Scientist: The target is an addiction module antitoxin from Pseudomonadota.

Target sequence: MSIKWTKTALASVDDIAGFIAKDNPTRATSFVLELQAAVTKLQAHPGMGRAGRVPGTRELVLHKNYIAIYRVRGDDVEILRLHHAARNL

Starting nanobody, numbered sequentially along the chain: QVQLQESGGGLVQAGGSLRLSCAASGFTGIPLSMGWYRQAPGKEREFVAAIWLGGRANYADSVKGRFTISRDNAKNTVYLQMNSLKPEDTAVYYCAAIGQGGSYLGLYWGQGTQVTVSS

Modelled complex:
Amino acid sequence: MSIKWTKTALASVDDIAGFIAKDNPTRATSFVLELQAAVTKLQAHPGMGRAGRVPGTRELVLHKNYIAIYRVRGDDVEILRLHHAARNL
Amino acid sequence: QVQLQESGGGLVQAGGSLRLSCAASGFTGIPLSMGWYRQAPGKEREFVAAIWLGGRANYADSVKGRFTISRDNAKNTVYLQMNSLKPEDTAVYYCAAIGQGGSYLGLYWGQGTQVTVSS
């Protein structure tokens, strides 16, 4: 399985990390690297996330405060977007 | 594959100016962040400036007001305009980018360019 970051997902990362970088450029960088490390697990375990709210999507907790919305499409795991974990109960 | 190529370093007298450039290639799309770090002999690498795809720019306190970062997304190039240079700005300046190389969203480094500010 390959990881595919969509434009929407990358825009989410840019917004979050850019905000962190205002006060802590080093933490902004480590945040992005942590996100990549977490989604890499989906290559071997594409079904490890929970079922998403939209049919055909799944959710993986990446960080205590963030969830990745993803889908499996052919041989790809598509990262569709990120959002704050508490907002999508 | 991913490459970051710095240019524009050199020797300059205190009070002078230099403009660094870093051209990026091999990324999928446009890097999320491009920026500069520097390392003087015997010191740790320190953050200088970065600019994010959304346009936010951040600077180390030591360079605010003297350095300006900008990017040209059409060329995948970041620039560092360095004005009012001081001997303490002497360092190897490294381009850094956060972006996607293949399937990997990560941090990539250039080889560095020397900036020397003489008194």
């Amino acid at each position: 399985m390959s990881i595919k970051w969509t434009k929407t997902a990358l825009a989410s990362v840019d917004d979050i990390a850019g905000f962190i970088a205002k006060d802590n450029p080093t933490r902004a960088t480590s945040f992005v690297l942590e996100l990549q490390a977490a989604v890499t697990k989906l290559q071997a375990h594409p079904g490890m996330g929970r079922a998403g709210r939209v049919p055909g999507t799944r959710e993986l907790v990446l960080h205590k405060n963030y969830i990745a919305i993803y889908r499996v499409r052919g041989d790809d795991v598509e990262i569709l977007r990120l959002h704050h974990a508490a907002r999508n109960l | 594959q991913v490459q970051l190529q710095e240019s524009g370093g050199g020797l300059v007298q205190a009070g002078g100016s230099l403009r660094l450039s870093c051209a990026a290639s091999g990324f999928t799309g446009i890097p999320l962040s491009m920026g500069w770090y520097r390392q003087a002999p015997g010191k740790e690498r320190e953050f200088v400036a970065a600019i994010w795809l959304g346009g936010r720019a951040n600077y180390a306190d030591s360079v605010k007001g003297r350095f300006t970062i900008s990017r040209d997304n059409a060329k995948n190039t970041v620039y560092l305009q360095m004005n009012s240079l001081k001997p303490e700005d002497t360092a190897v300046y490294y381009c850094a980018a956060i972006g996607q190389g293949g399937s990997y969203l990560g941090l990539y480094w250039g080889q560095g360019t020397q900036v020397t500010v003489s008194s």

Every structure and every change in binding here is computed, and none is measured.

What do L53R in the binder's CDR2 and Q100V and S103H in its CDR3 do together?

Colleague: They are predicted to be neutral. R53 trades a backbone hydrogen bond to target D14 for a salt bridge, V100 reaches target L10 as well as W5, and H103 hydrogen-bonds to the backbone of target I3, which serine only grazed. But binder G54 loses its bond to D14 and binder L105 leaves L10, so gains and losses may cancel. The starting design remains the parent.

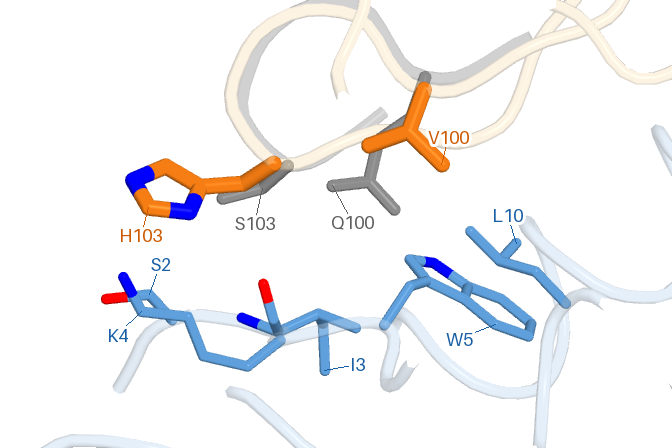
S103H and Q100V near target I3, K4, W5 and L10, with old side chains gray, new ones orange and target residues blue. Dashes in these pictures mark polar contacts in a single prediction; a bond that most other predictions lack is treated as absent in the text.

Scientist: How about L32W in CDR1, with S103G and L105K?

Colleague: That set is predicted to be strongly deleterious, and no reliable complex emerges. In the parent, L32 lies against target L10 and V13, and L105 sits among target W5, L10, V32 and Q36. Burying a lysine there could be costly, as could tryptophan's bulk at 32, but the changes can't be separated.

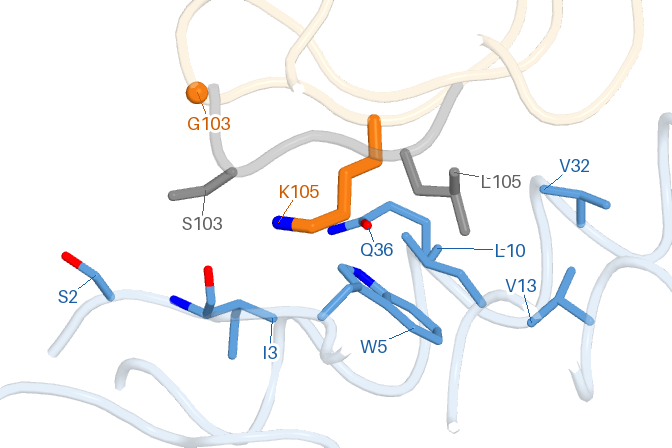
L105K and S103G laid onto the parent's pose, near target I3, W5, L10, V32 and Q36.

Scientist: And N58D alone, in CDR2?

Colleague: The prediction is neutral, so the parent stays. The side chain moves from target A21 to P25, and the new charge finds no salt bridge. Nearby, binder W52 gains target V32 but gives up G18 and A21.

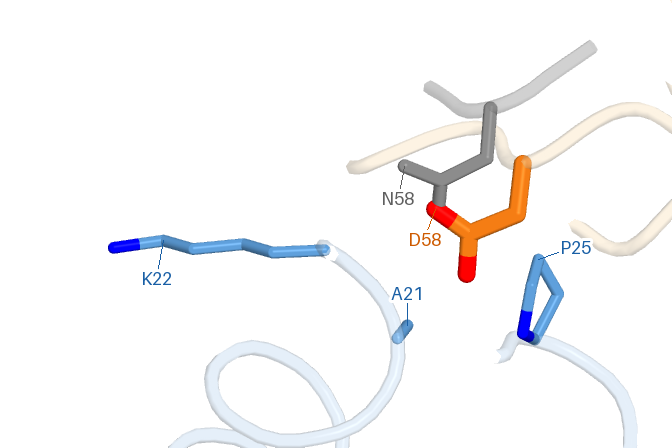
N58D beside target A21, K22 and P25.

Scientist: What does S103T do?

Colleague: It is predicted to make no real difference. Like serine, threonine only brushes target I3, W5 and Q36, so its extra methyl group adds no firm contact.

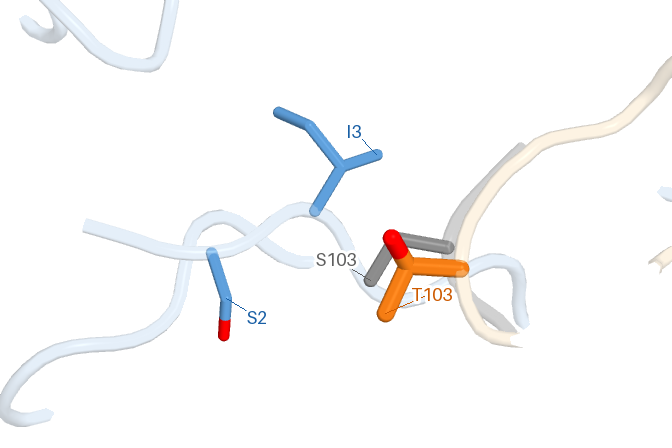
S103T beside target S2 and I3.

Scientist: Suppose CDR3 takes Q100Y, S103Q and Y104Q.

Colleague: The predicted effect is severely deleterious, with no trustworthy bound structure. The parent rests Q100 on target W5 and Y104 on target Q36. Larger side chains at 100 and 103 might crowd the loop against the target's strand, though that is only an inference.

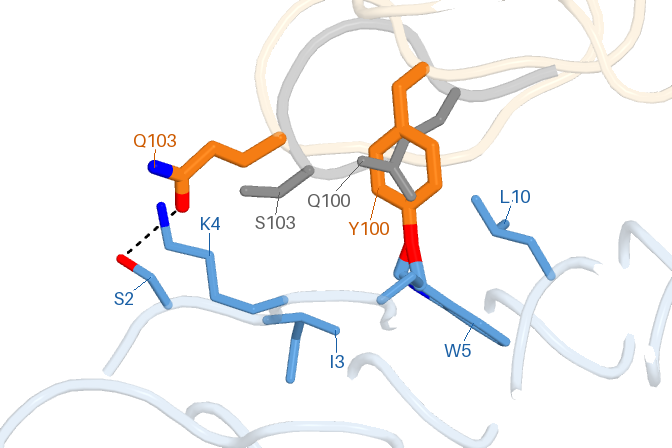
Q100Y and S103Q near target I3, K4, W5 and L10.

Scientist: What about L107Y, further along CDR3?

Colleague: It is predicted to be deleterious. Tyrosine keeps leucine's contact with target T29 and adds L33, but binder L32 loses target L10, L105 loses target V32, and W52 exchanges target G18 for V32. The larger ring may shift the binder at the expense of packing elsewhere.

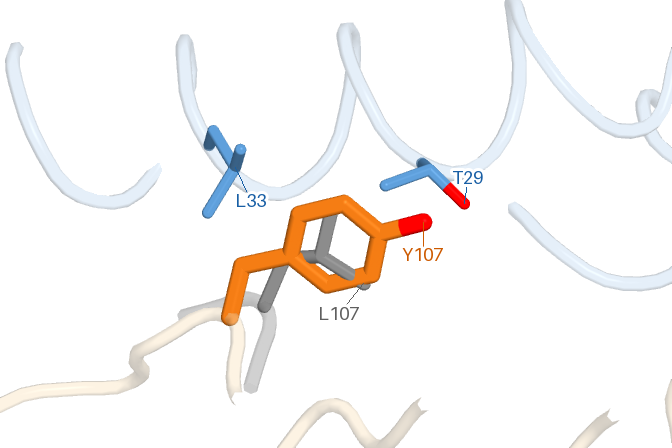
L107Y beside target T29 and L33.

Scientist: How does a design with L32F, W52I and L107D fare?

Colleague: Those changes are predicted to be highly deleterious, leaving the binder's placement uncertain. The parent's W52 spreads across target A17, G18, A21 and A28, small helix residues that leave room for a broad ring. Isoleucine probably can't cover them as well. The design also enlarges L32 and puts a charge where L107 met target T29, so blame can't be assigned.

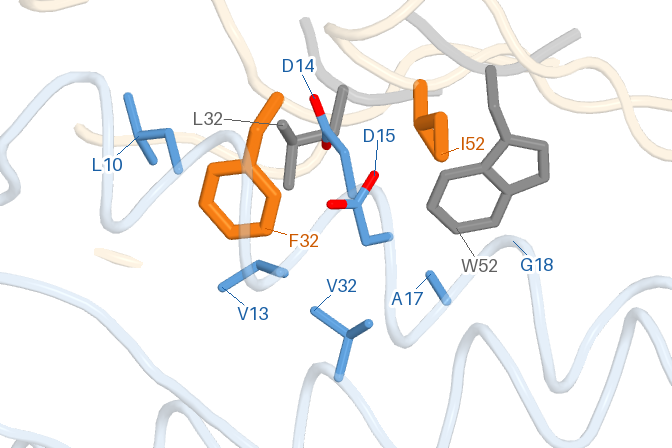
W52I and L32F near target L10, V13, D14, A17, G18 and V32.

Scientist: And L105P by itself?

Colleague: A large deleterious effect is predicted, without a dependable complex. Leucine fills the patch around target W5, L10 and V32 while its backbone hydrogen-bonds to target Q36. Proline has less reach, constrains the loop and lacks an amide hydrogen, so it could disturb both roles.

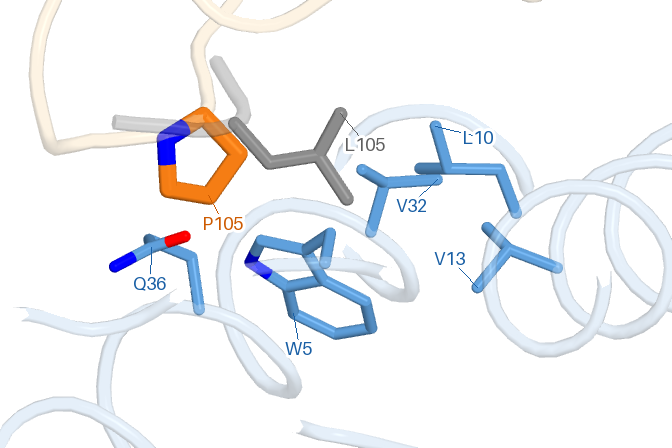
L105P laid onto the parent's pose, among target W5, L10, V13, V32 and Q36.

Scientist: What happens with S103G by itself?

Colleague: It is predicted to be beneficial, and this design becomes the parent. Serine skimmed target I3, W5 and Q36, and glycine skims only I3. The gains lie elsewhere: binder L32 and W52 reach target V32, and binder L107 reaches target L33, although L32 leaves target L10. Glycine's backbone freedom may let CDR3 settle more comfortably.

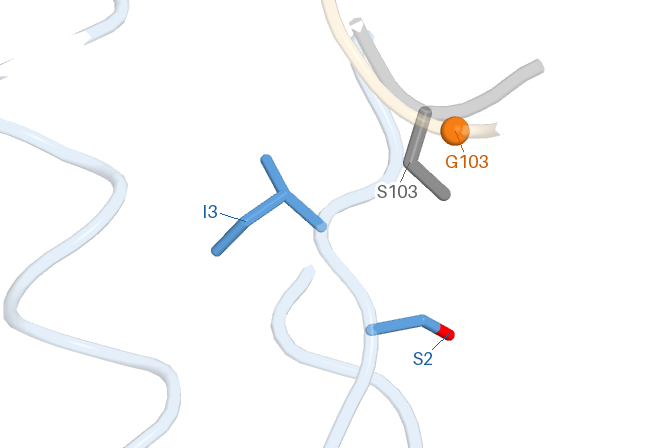
S103G beside target S2 and I3.

Scientist: On that parent, what do W52S, R56M and I98L do?

Colleague: Together they are predicted to be strongly deleterious, and no convincing bound arrangement appears. Serine removes the ring that covered target A17, G18, A21, A28 and V32, a plausible cause. However, R56 also lay against target G18, and I98 in CDR3 against target T29 and V32, so those changes may contribute.

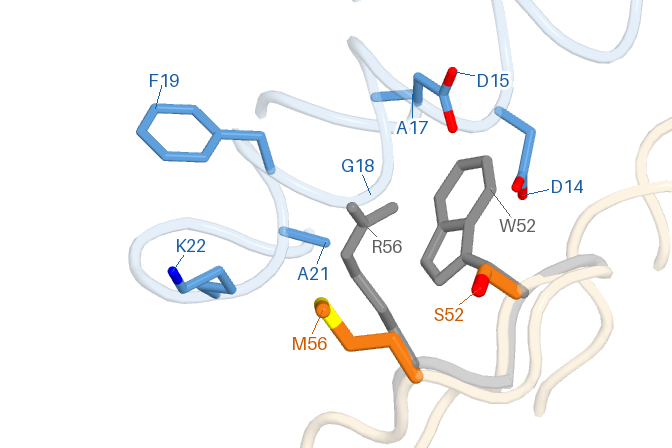
W52S and R56M laid onto the parent's pose, near target A17, G18, A21 and K22.

Scientist: What about L105H?

Colleague: Histidine is predicted to be very deleterious here. Its contacts can't be assigned with confidence, but a flat, polar ring seems a poor substitute for leucine against the greasy side chains of target W5, L10 and V32.

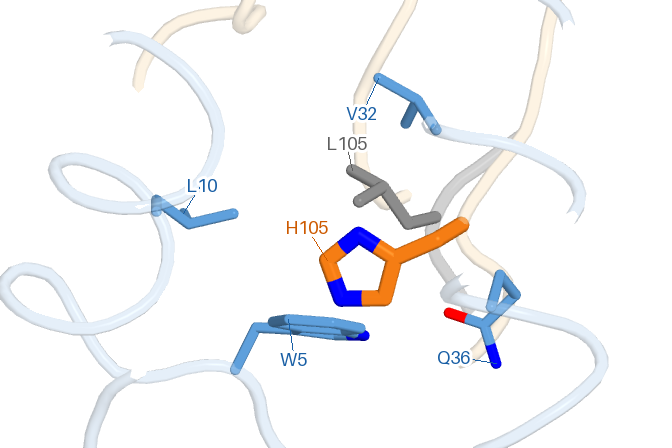
L105H laid onto the parent's pose, among target W5, L10, V32 and Q36.

Scientist: And N58E, L105T and G106W together?

Colleague: Again the prediction is strongly deleterious, with no settled binding mode. Threonine offers less hydrophobic surface at 105, tryptophan adds great bulk where G106 just grazed target L33, and glutamate brings length and charge where N58 met target A21. Any of these could matter.

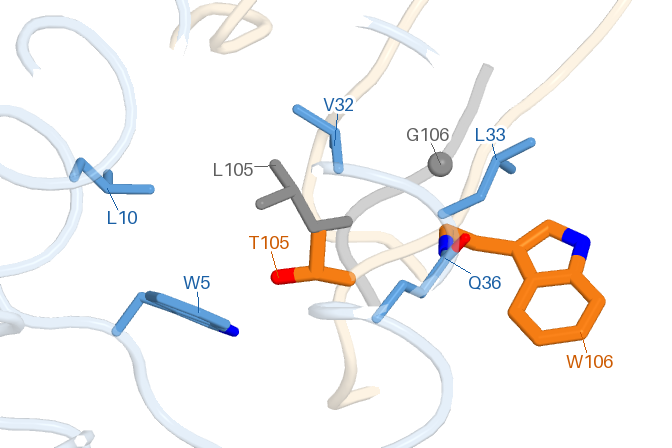
L105T and G106W near target W5, L10, V32, L33 and Q36.

Scientist: How do W52L, G54N and L105I come out?

Colleague: They are predicted to be severely deleterious, and the complex is too uncertain to read. The design loses the broad ring at 52, adds a side chain where G54's backbone bonded to target D14, and reshapes residue 105 beside target W5 and Q36. No one change is isolated.

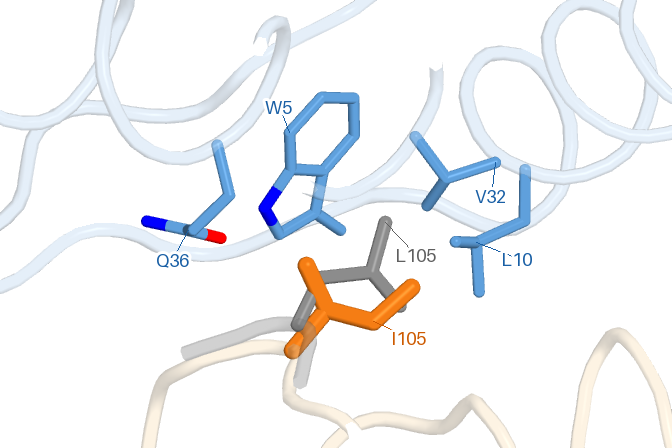
L105I laid onto the parent's pose, among target W5, L10, V32 and Q36.

Scientist: What if G54N comes with L32M and Q100F?

Colleague: That too is predicted to be highly deleterious, with no credible placement. In this parent, L32 touches target V13, D14 and V32, while Q100 lies on target W5 and hydrogen-bonds to its backbone, which phenylalanine's side chain cannot do. G54N is shared with the previous design, but neither tests it alone.

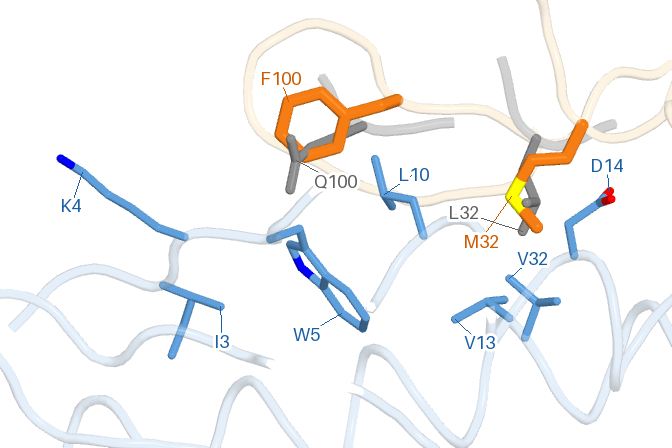
L32M and Q100F near target W5, L10, V13, D14 and V32.

Scientist: What about S33E in CDR1, with I98L and L105I?

Colleague: The combination is predicted to be beneficial and becomes the parent. S33 had no steady contact, whereas E33 leans on target T29 and hydrogen-bonds to it, presumably thanks to its longer reach. L98 keeps target T29 and V32 and adds L33. I105 gives up target L10 and V32 but retains W5 and the backbone bond to Q36. Binder N58 also gains a bond to the backbone of target A21, and framework F47 reaches target T26. The credit belongs to the set, though isoleucine is evidently acceptable at 105.

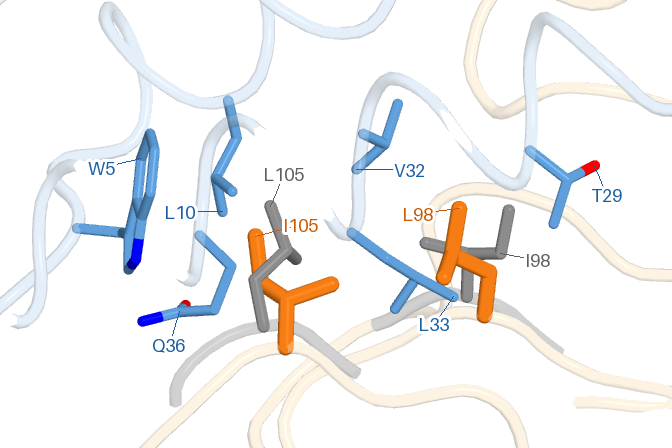
L105I and I98L near target W5, L10, T29, V32, L33 and Q36.

Scientist: Suppose L98I and I105L reverse two of those, alongside Y104L.

Colleague: That is predicted to be deleterious. L105 regains target L10 and V32, and L104 meets target Q36 as tyrosine did. But I98 loses target V32 and L33, and E33 loses its hydrogen bond to target T29. That bond may depend on how the neighbouring CDR3 residues fit.

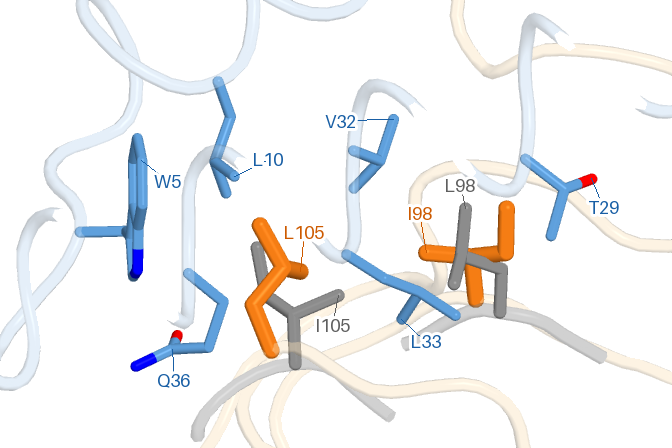
I105L and L98I near target W5, L10, T29, V32, L33 and Q36.

Scientist: And L98Y alone?

Colleague: The prediction is strongly deleterious, and no reliable structure of the pair results. Leucine fits against T29, V32 and L33 on the target helix, where a long, rigid tyrosine probably lacks room.

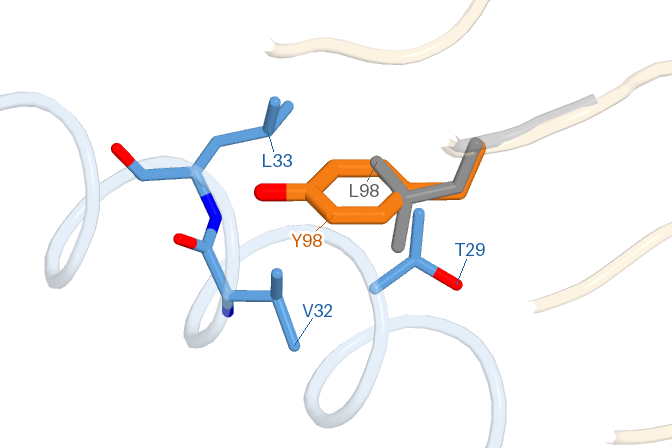
L98Y laid onto the parent's pose, beside target T29, V32 and L33.

Scientist: What does G54S do in CDR2?

Colleague: It is predicted to be neutral and isn't carried forward. Serine keeps the backbone bond to target D14 and adds one from its hydroxyl, while binder L32 loses target V13. The new bond may do little more than replace one to water.

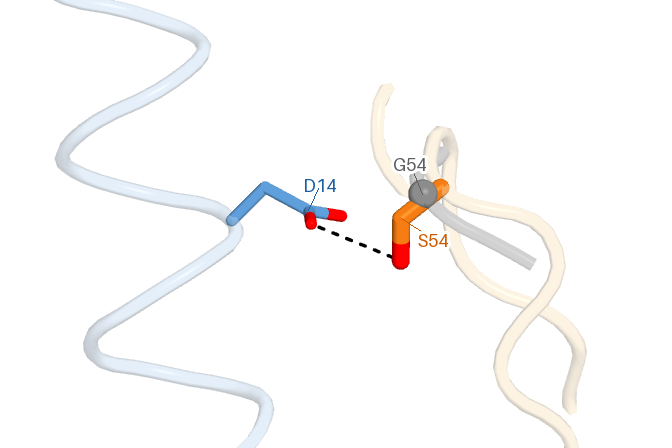
G54S beside target D14.

Scientist: How about A57T in CDR2, with G101R and Y104I in CDR3?

Colleague: These are predicted to be beneficial, and all are kept. Positions 57 and 101 have no lasting target contact before or after, and I104 rests on target Q36 as tyrosine did. Binder G103 gains a backbone hydrogen bond to target W5, perhaps through a shift of the loop, but the contacts don't reveal which change is responsible.

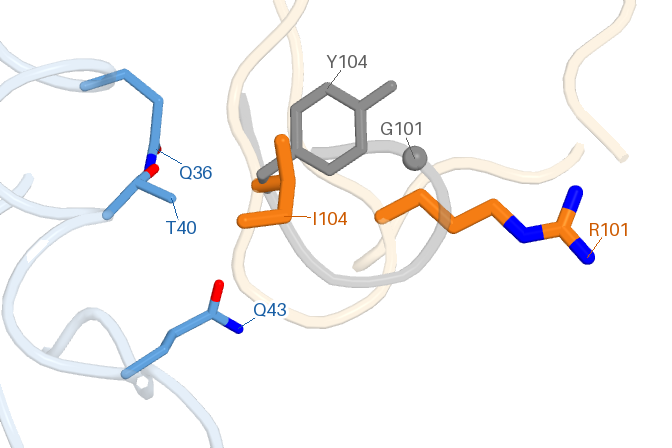
Y104I and G101R near target Q36, T40 and Q43.

Scientist: Which design is best overall?

Colleague: That one, carrying S33E, A57T, I98L, G101R, S103G, Y104I and L105I. It is predicted to bind far better than the start, with a confidently modelled interface.

Final sequence: QVQLQESGGGLVQAGGSLRLSCAASGFTGIPLEMGWYRQAPGKEREFVAAIWLGGRTNYADSVKGRFTISRDNAKNTVYLQMNSLKPEDTAVYYCAALGQRGGIIGLYWGQGTQVTVSS

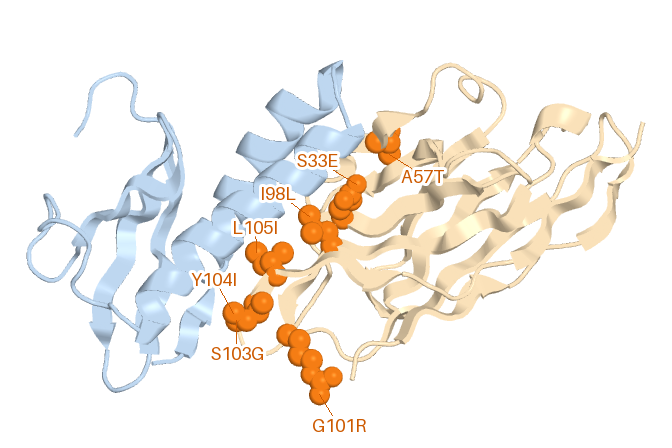
The whole final complex, with the target pale blue, the binder pale orange and side chains that differ from the start as orange spheres.

Scientist: So what does this target want from a binder?

Colleague: The predictions favor medium-sized aliphatic side chains at the centre: leucine at 98 against target T29, V32 and L33, isoleucine or leucine at 105 against target W5 and Q36, and leucine at 32 against target L10 and V13. Leucine also beats tyrosine at 107. They favor keeping W52 over target A17, A28 and V32, though it is only ever replaced alongside other changes.

Around that centre, the favored design has glycine at 103 bonding to target W5, isoleucine at 104 on target Q36, glutamate at 33 bonding to target T29, and the backbone of 53 and 54 holding target D14. Framework Y37 and F47 cover the target around P25 and T26.

The predictions argue against proline or histidine at 105, probably other polar residues there too, and tyrosine at 98. Nor do they reward every added contact: an extra hydrogen bond or salt bridge to target D14 comes with no predicted gain.